Engineer: The site on FAD assembly factor SdhE, from Gammaproteobacteria, mixes small nonpolar helix side chains with polar groups and a positively charged stretch near the N-terminus. How does a nanobody cover the greasy parts while satisfying the polar ones?

The target is: MSIRPEPSKLRWRCRRGTKELDTLTERYLDDHYAAASLAEQCAFAQLLELQDPELYKILTREHVPDDALVKSIVEKINQT

The starting nanobody is: EVQLVESGGGLVQAGGSLRLSCVASGITVYDDALAWYRQPPGNERDWVATIYRKNIMYADSVKGRFTVSRDNAKNTLYLQMNSLEPEDTATYYCWDDDNKIWGQGTLVTVSS

Here is the predicted structure of the unmutated complex.
């Protein structure tokens, strides 16, 4: 059953033109997206709709939103 | 018991509009991750849209034509379908991702 938003189209939206944002968002897409819940996948897709300065602050933990799904995404992105 | 019941399907001419409803019981439509899927005749079930809290996501094939909304007081999820095309012909299903429950489906037929 093909019931998930397609990762390839999200990858295109991960290409922001800055090395740091491209790396962080593509890492999540490569390593975590497929196993995430629909709610988390939806939250990730929504994060990609933010403008680059706000997205950068969230992904680097400069701004920590009060949203558990966003926190989970940021946590997974920052794993090494 | 969790139940999802779709309605609003029918026959419509290309270019027309329909609004589908998914009435939920046993859950609160705001609290669960809910989705619309559709199954064209002879094909597998395809994702259409997801809604969770303030987050909404659409398949590219329907973006700009379909709108998901909900009425928390009626515990109902909606799919507004505009600019319908024959390729939109399918049985449309409501899905609750938290409980892994499908509705029974409602048939939409778009004629040319």
């Amino acid at each position: 059953m093909s019931i998930r938003p397609e990762p390839s189209k999200l990858r295109w939206r991960c290409r922001r033109g800055t090395k740091e944002l491209d790396t962080l968002t593509e890492r999540y897409l490569d390593d975590h997206y497929a196993a995430a819940s629909l709610a988390e996948q939806c939250a990730f897709a929504q994060l990609l709709e933010l403008q680059d300065p706000e997205l950068y602050k969230i992904l680097t933990r400069e701004h920590v939103p009060d949203d558990a799904l966003v926190k989970s995404i940021v946590e997974k992105i920052n794993q090494t | 018991e969790v139940q999802l019941v779709e309605s609003g399907g029918g026959l419509v001419q290309a270019g027309g509009s329909l609004r589908l409803s998914c009435v939920a019981s046993g859950i609160t439509v705001y609290d669960d991750a809910l989705a619309w899927y559709r199954q064209p005749p002879g094909n597998e079930r395809d994702w259409v849209a997801t809604i969770y809290r303030k987050n909404i996501m659409y398949a590219d094939s329907v973006k700009g034509r379909f709108t998901v909304s909900r009425d928390n007081a009626k515990n109902t999820l909606y799919l507004q379908m505009n600019s319908l095309e024959p390729e939109d012909t399918a049985t449309y299903y409501c899905w609750d991702d938290d409980n892994k429950i499908w509705g029974q489906g409602t048939l939409v037929t778009v004629s040319s």

Analyst: That depends on both fit and chemistry. Every structure and binding effect here is computed, not measured. Numbering runs sequentially along each chain, with no antibody scheme.

Engineer: Tyr52 in the binder's CDR2 rests against the target's Ala39 and Leu69. Does isoleucine in its place leave binding intact?

Analyst: No, it impairs predicted binding, and the mutant has no reliable pose. A shorter, branched side chain probably cannot span both residues as the ring does.

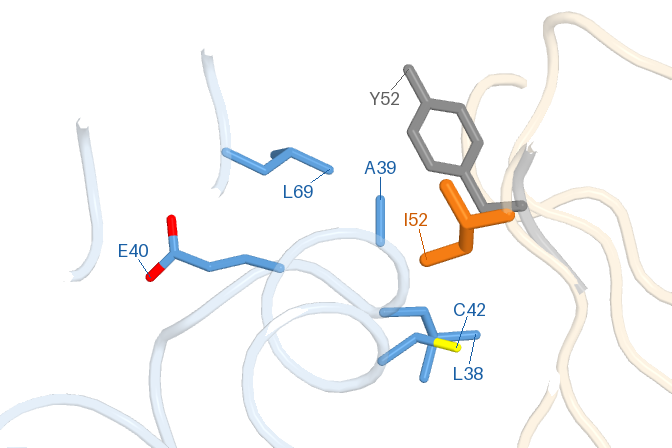
Isoleucine in place of Tyr52, overlaid on the earlier pose near target Ala39 and Leu69, with the old side chain gray, the new orange and target residues blue. In every panel, a dashed line is a polar contact in that particular model; the text goes by what most predictions agree on, which may be fewer bonds.

Engineer: The binder's Asn55 touches target Cys42 and Gln46, while its Asp97, in CDR3, contacts target Leu38 and hydrogen-bonds to that backbone. With phenylalanine at both, is affinity lost or gained?

Analyst: It loses predicted affinity, and the docking is uncertain. The rings add bulk and cannot replace the hydrogen bond, but either could be responsible.

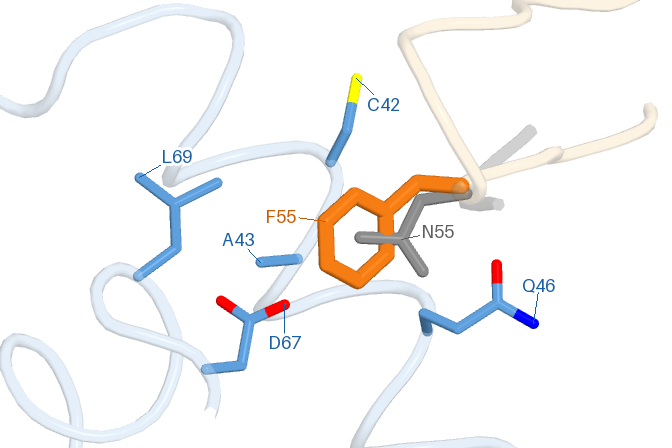
Phenylalanine in place of Asn55, near target Cys42 and Gln46.

Engineer: Does methionine in place of the binder's Ile56, which only grazes target Cys42 and Gln46, compromise binding?

Analyst: No, it roughly matches the working design in the prediction. Methionine grazes the same pair, suggesting a peripheral position, though binder Ala33 picks up target Leu38. Ile56 stays.

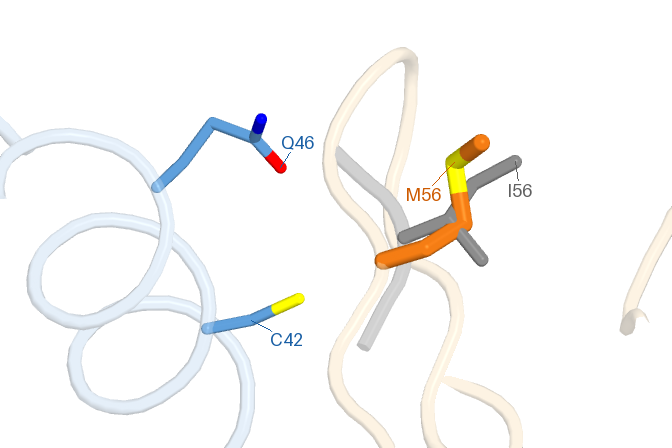
Methionine in place of Ile56, near target Cys42 and Gln46.

Engineer: Ala33 in the binder's CDR1 sits against target Ala39. Phenylalanine there: good idea or bad?

Analyst: Bad idea; modelled binding drops, with no dependable pose. The likely reason is too little room for a ring against the helix.

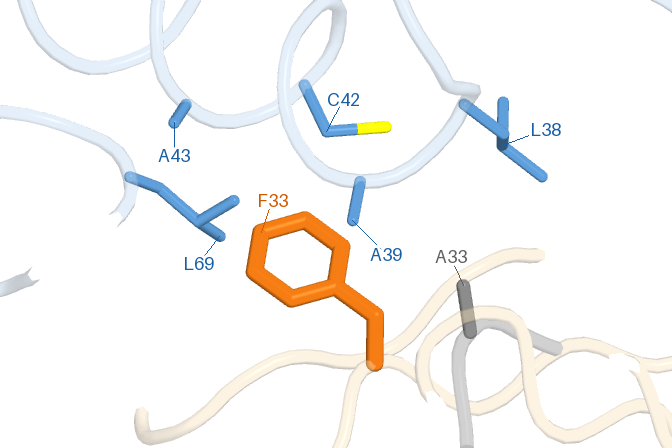
Phenylalanine in place of Ala33, near target Leu38 and Ala39.

Engineer: Take methionine at 56 again, plus arginine in place of the binder's Met57, which contacts target Pro5, Cys42 and Ala45. Does binding survive?

Analyst: It is predicted to suffer, and no clear pose emerges. Methionine alone was neutral, so suspicion falls on arginine, which brings charge to a largely nonpolar patch.

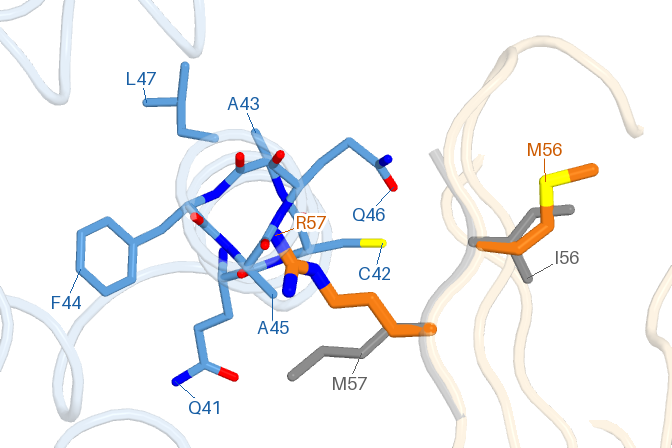
Arginine in place of Met57 and methionine in place of Ile56, overlaid on the earlier pose near target Cys42, Ala45 and Gln46.

Engineer: The binder's Thr50 lies against target Leu38 and Cys42. Does affinity rise or fall with lysine there and leucine in place of Asp97, the partner of Leu38's backbone?

Analyst: Computed affinity falls, and the placement is unresolved. Lysine may bury a charge, and leucine's side chain cannot hydrogen-bond; this mutant doesn't separate the two effects.

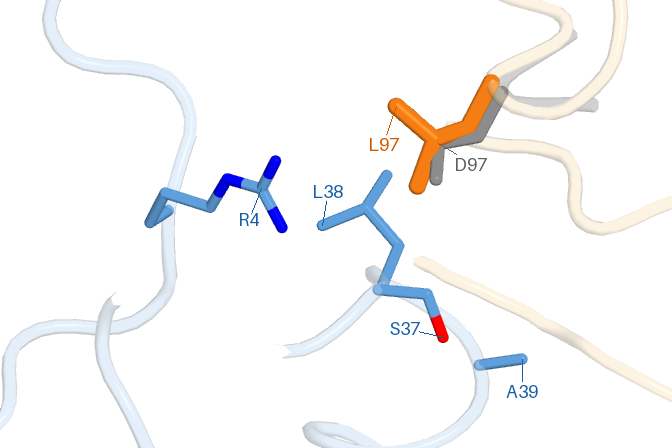
Leucine in place of Asp97, overlaid on the earlier pose near target Ser37, Leu38 and Ala39.

Engineer: Does threonine in place of the binder's Asn55, beside target Cys42 and Gln46, compromise binding?

Analyst: No, it's a predicted improvement, and it enters the working design. Threonine keeps the Cys42 contact and hydrogen-bonds to Gln46, so its methyl and hydroxyl plausibly suit this mixed surface. Elsewhere, binder Ala33 gains target Leu38, Cys42 trades binder Thr50 for Tyr52, and binder Lys63 is no longer near the like-charged target Arg13.

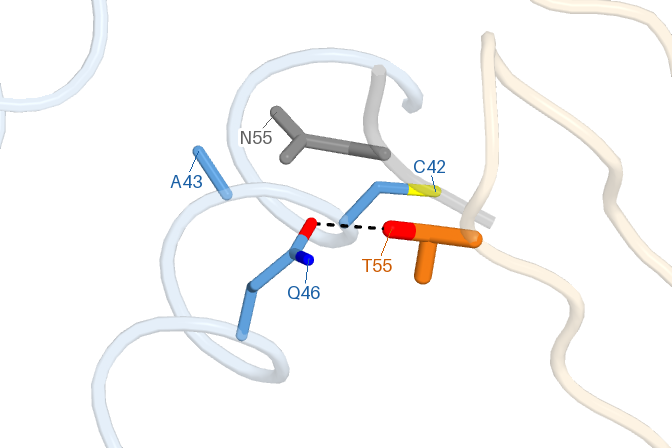
Threonine in place of Asn55, near target Cys42 and Gln46.

Engineer: The binder's Arg53 has no steady contact, and its Met57 now touches target Pro5, Gln41 and Cys42. Are lysine at 53 and leucine at 57 a good idea?

Analyst: Good idea; predicted affinity rises, and both carry forward. Lysine makes no lasting contact either, and leucine touches only Cys42, so the contacts don't explain the gain. Leucine's lower flexibility might help, but neither replacement is isolated.

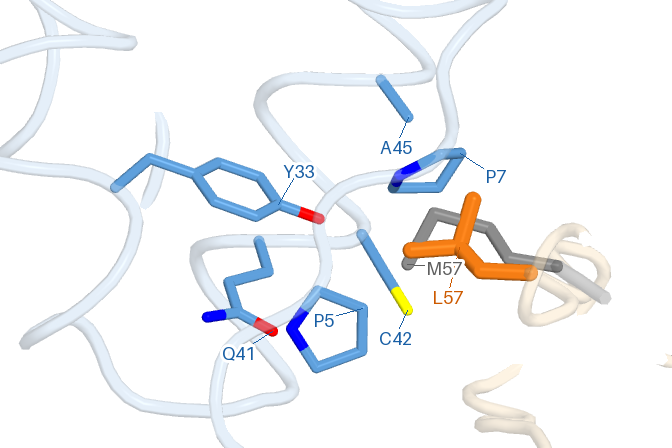
Leucine in place of Met57, near target Pro5, Gln41 and Cys42.

Engineer: The binder's Ala33 now meets target Leu38 and Ala39. Does leucine in its place leave binding intact?

Analyst: No, modelled binding is badly impaired, with no trustworthy pose. Together with the phenylalanine result, that suggests a space too tight for large side chains.

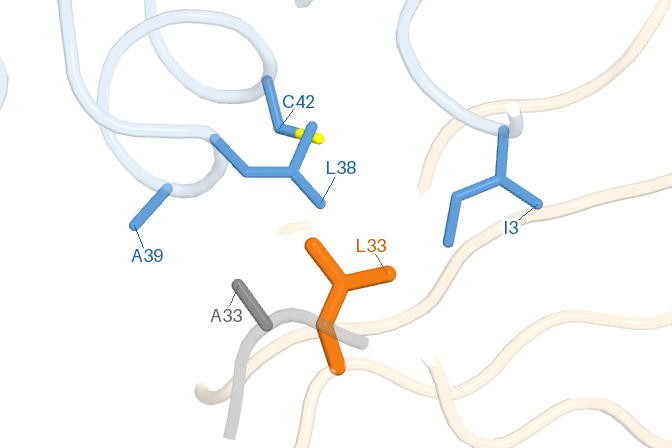
Leucine in place of Ala33, near target Leu38 and Ala39.

Engineer: Consider aspartate in place of the binder's Leu57, on target Cys42, with phenylalanine in place of its Tyr58, which brushes target Pro7. Loss or gain?

Analyst: A large predicted loss, without a settled pose. Burying a carboxylate against Cys42 is probably costly, although losing the tyrosine hydroxyl may also matter.

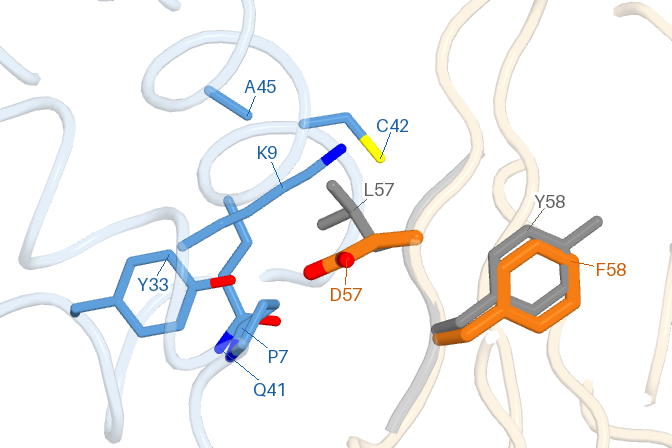
Aspartate in place of Leu57 and phenylalanine in place of Tyr58, overlaid on the earlier pose near target Pro7 and Cys42.

Engineer: The binder's Thr55 touches target Cys42 and Gln46, hydrogen-bonding to the latter. Does tyrosine there compromise binding?

Analyst: Yes, severely, by the prediction. Tyrosine still leans on Gln46 but loses both the hydrogen bond and Cys42. Its hydroxyl presumably sits too far out to substitute for threonine's.

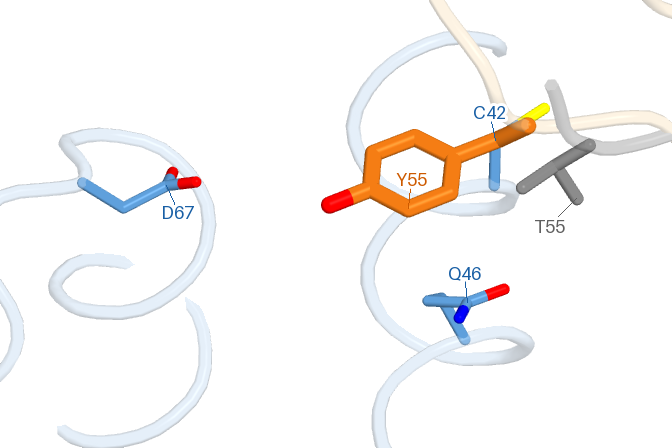
Tyrosine in place of Thr55, near target Cys42 and Gln46.

Engineer: What about isoleucine in place of that same Thr55, with asparagine in place of Leu57, which also touches target Cys42? Good idea or bad?

Analyst: Bad idea; expected binding drops sharply and the pose is undetermined. Isoleucine lacks the hydroxyl for Gln46, while asparagine makes a nonpolar contact polar. Either could account for it.

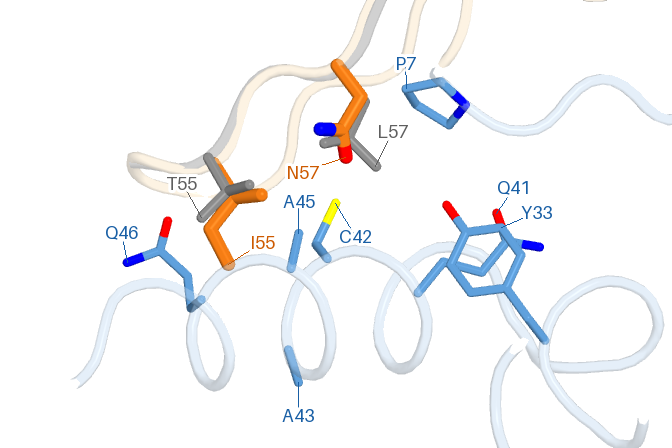
Isoleucine in place of Thr55 and asparagine in place of Leu57, overlaid on the earlier pose near target Cys42 and Gln46.

Engineer: The binder's Tyr52 now spans target Ala39, Cys42 and Leu69, and its Trp95 just reaches target Leu38. Does binding hold with isoleucine at 52 and leucine at 95?

Analyst: No, it is computed to be far weaker, with no convincing pose. Isoleucine already hurt on its own, so this says little about Trp95.

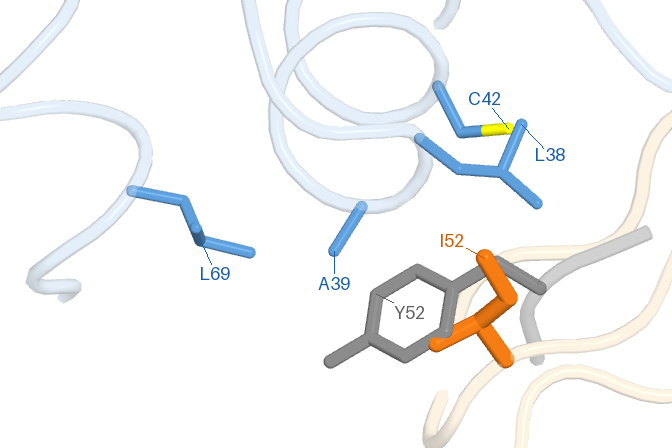
Isoleucine in place of Tyr52, near target Ala39, Cys42 and Leu69.

Engineer: Suppose serine replaces that Tyr52, and asparagine replaces the binder's Asp97, still bonded to target Leu38's backbone. Which way does affinity go?

Analyst: Steeply down in the prediction, and the docking is unclear. Serine gives up the ring's broad surface, and neutral asparagine may accept the backbone hydrogen bond less well. Their shares are unknown.

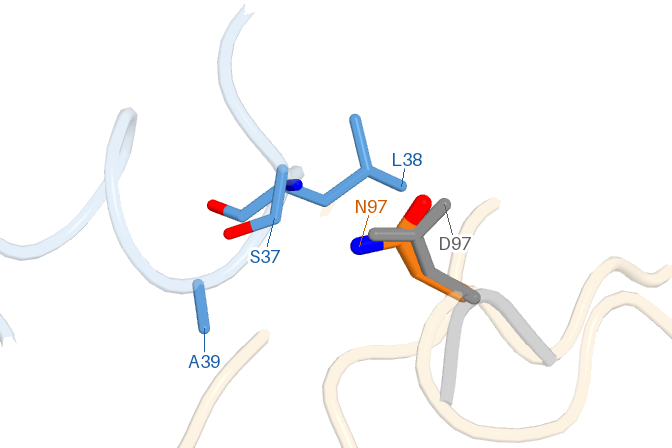
Asparagine in place of Asp97, overlaid on the earlier pose near target Ser37, Leu38 and Ala39.

Engineer: Does aspartate in place of the binder's Leu34, which has no steady contact, compromise binding when glutamate also replaces Asp97 beside target Leu38?

Analyst: No, predicted binding improves, and both join the working design. Glu97 contacts target Ser37 and Leu38 and hydrogen-bonds to the backbones of Leu38 and Ala39, while Asp34 only skims Leu38. Binder Ala35 gains Leu38, binder Tyr37 bonds to target Arg4, and Thr55 loses its packing on Gln46 but keeps the hydrogen bond. Glutamate's longer reach may suit exposed backbone NH groups at the helix start, though the pair shares the credit.

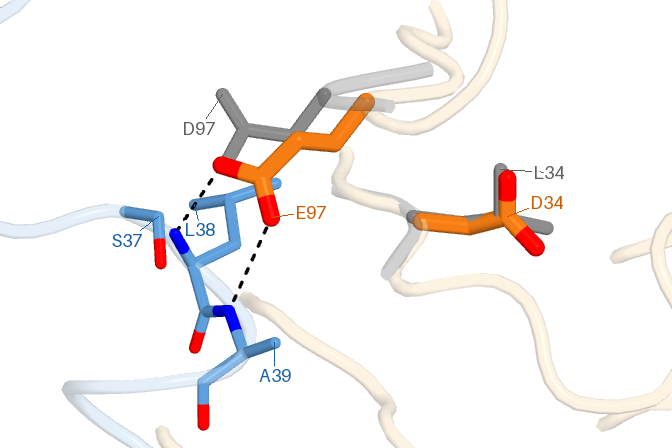
Glutamate in place of Asp97 and aspartate in place of Leu34, near target Ser37, Leu38 and Ala39.

Engineer: The binder's Tyr52 still covers target Ala39, Cys42 and Leu69, and its Thr55 meets Cys42 and Gln46. Arginine at 52 with serine at 55: good idea?

Analyst: Bad idea; modelled binding plunges, leaving no reliable pose. Arginine puts charge on a nonpolar patch, and serine lacks the methyl that may cover Cys42. Both are plausible causes.

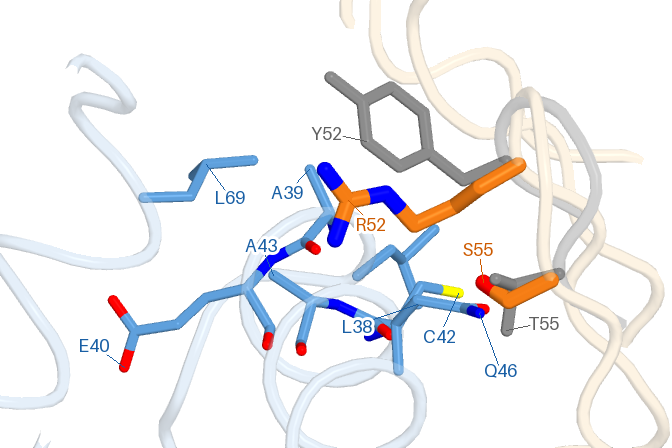
Arginine in place of Tyr52 and serine in place of Thr55, overlaid on the earlier pose near target Ala39, Cys42, Gln46 and Leu69.

Engineer: The binder's Ala35 touches target Leu38, and its Thr50 touches Leu38 and Cys42. Do glycine at 35 and serine at 50 leave binding intact?

Analyst: No, predicted binding is greatly impaired and the pose uncertain. Each replacement removes a methyl near Leu38, probably loosening the fit, and glycine may also make the binder floppier.

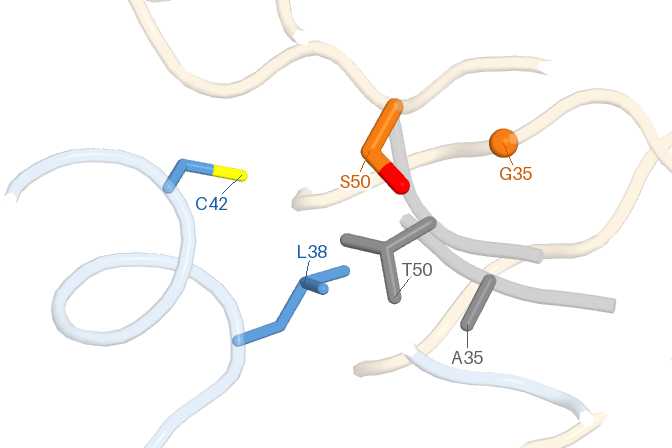
Serine in place of Thr50 and glycine in place of Ala35, near target Leu38 and Cys42.

Engineer: Which design comes out best?

Analyst: The one carrying Asp34, Lys53, Thr55, Leu57 and Glu97. It is predicted to bind far better than the start, with moderate confidence in the interface.

Its sequence is: EVQLVESGGGLVQAGGSLRLSCVASGITVYDDADAWYRQPPGNERDWVATIYKKTILYADSVKGRFTVSRDNAKNTLYLQMNSLEPEDTATYYCWDEDNKIWGQGTLVTVSS

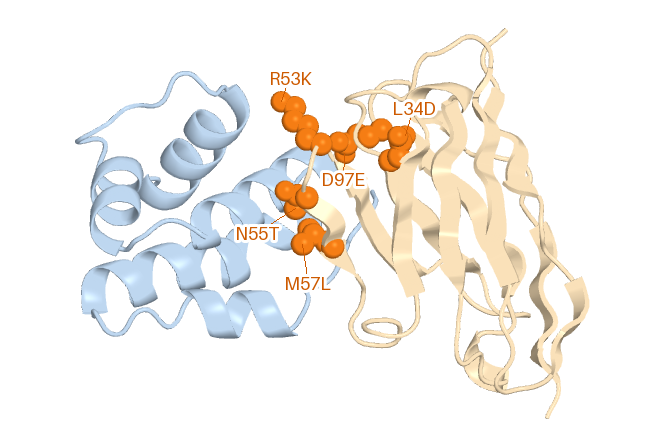
The whole final complex, with the target pale blue, the binder pale orange and side chains that differ from the start as orange spheres.

Engineer: So what does this target want from a binder?

Analyst: The predictions favor close nonpolar cover of the target's Leu38, Ala39, Cys42 and Leu69. On the binder, that means small Ala33, a tyrosine ring at 52 and an uncharged, nonpolar residue such as leucine at 57, with the methyls of Ala35 and Thr50 retained. They favor two polar anchors: threonine at 55 for target Gln46, and a carboxylate at 97 for the target backbone, with glutamate best when paired with Asp34.

In the modelled framework, Tyr37 and Trp47 meet target Arg4, and Asp60 bonds to target Ser8, while Lys63 sits near the like-charged target Lys9; no mutant tests those positions.

The predictions argue against bulk at 33, aromatic rings at 55 and giving up Tyr52. More tentatively, since the evidence comes from paired replacements, they disfavor charged or polar side chains at 57, lysine at 50, trimming the methyls around target Leu38 and losing the acid at 97.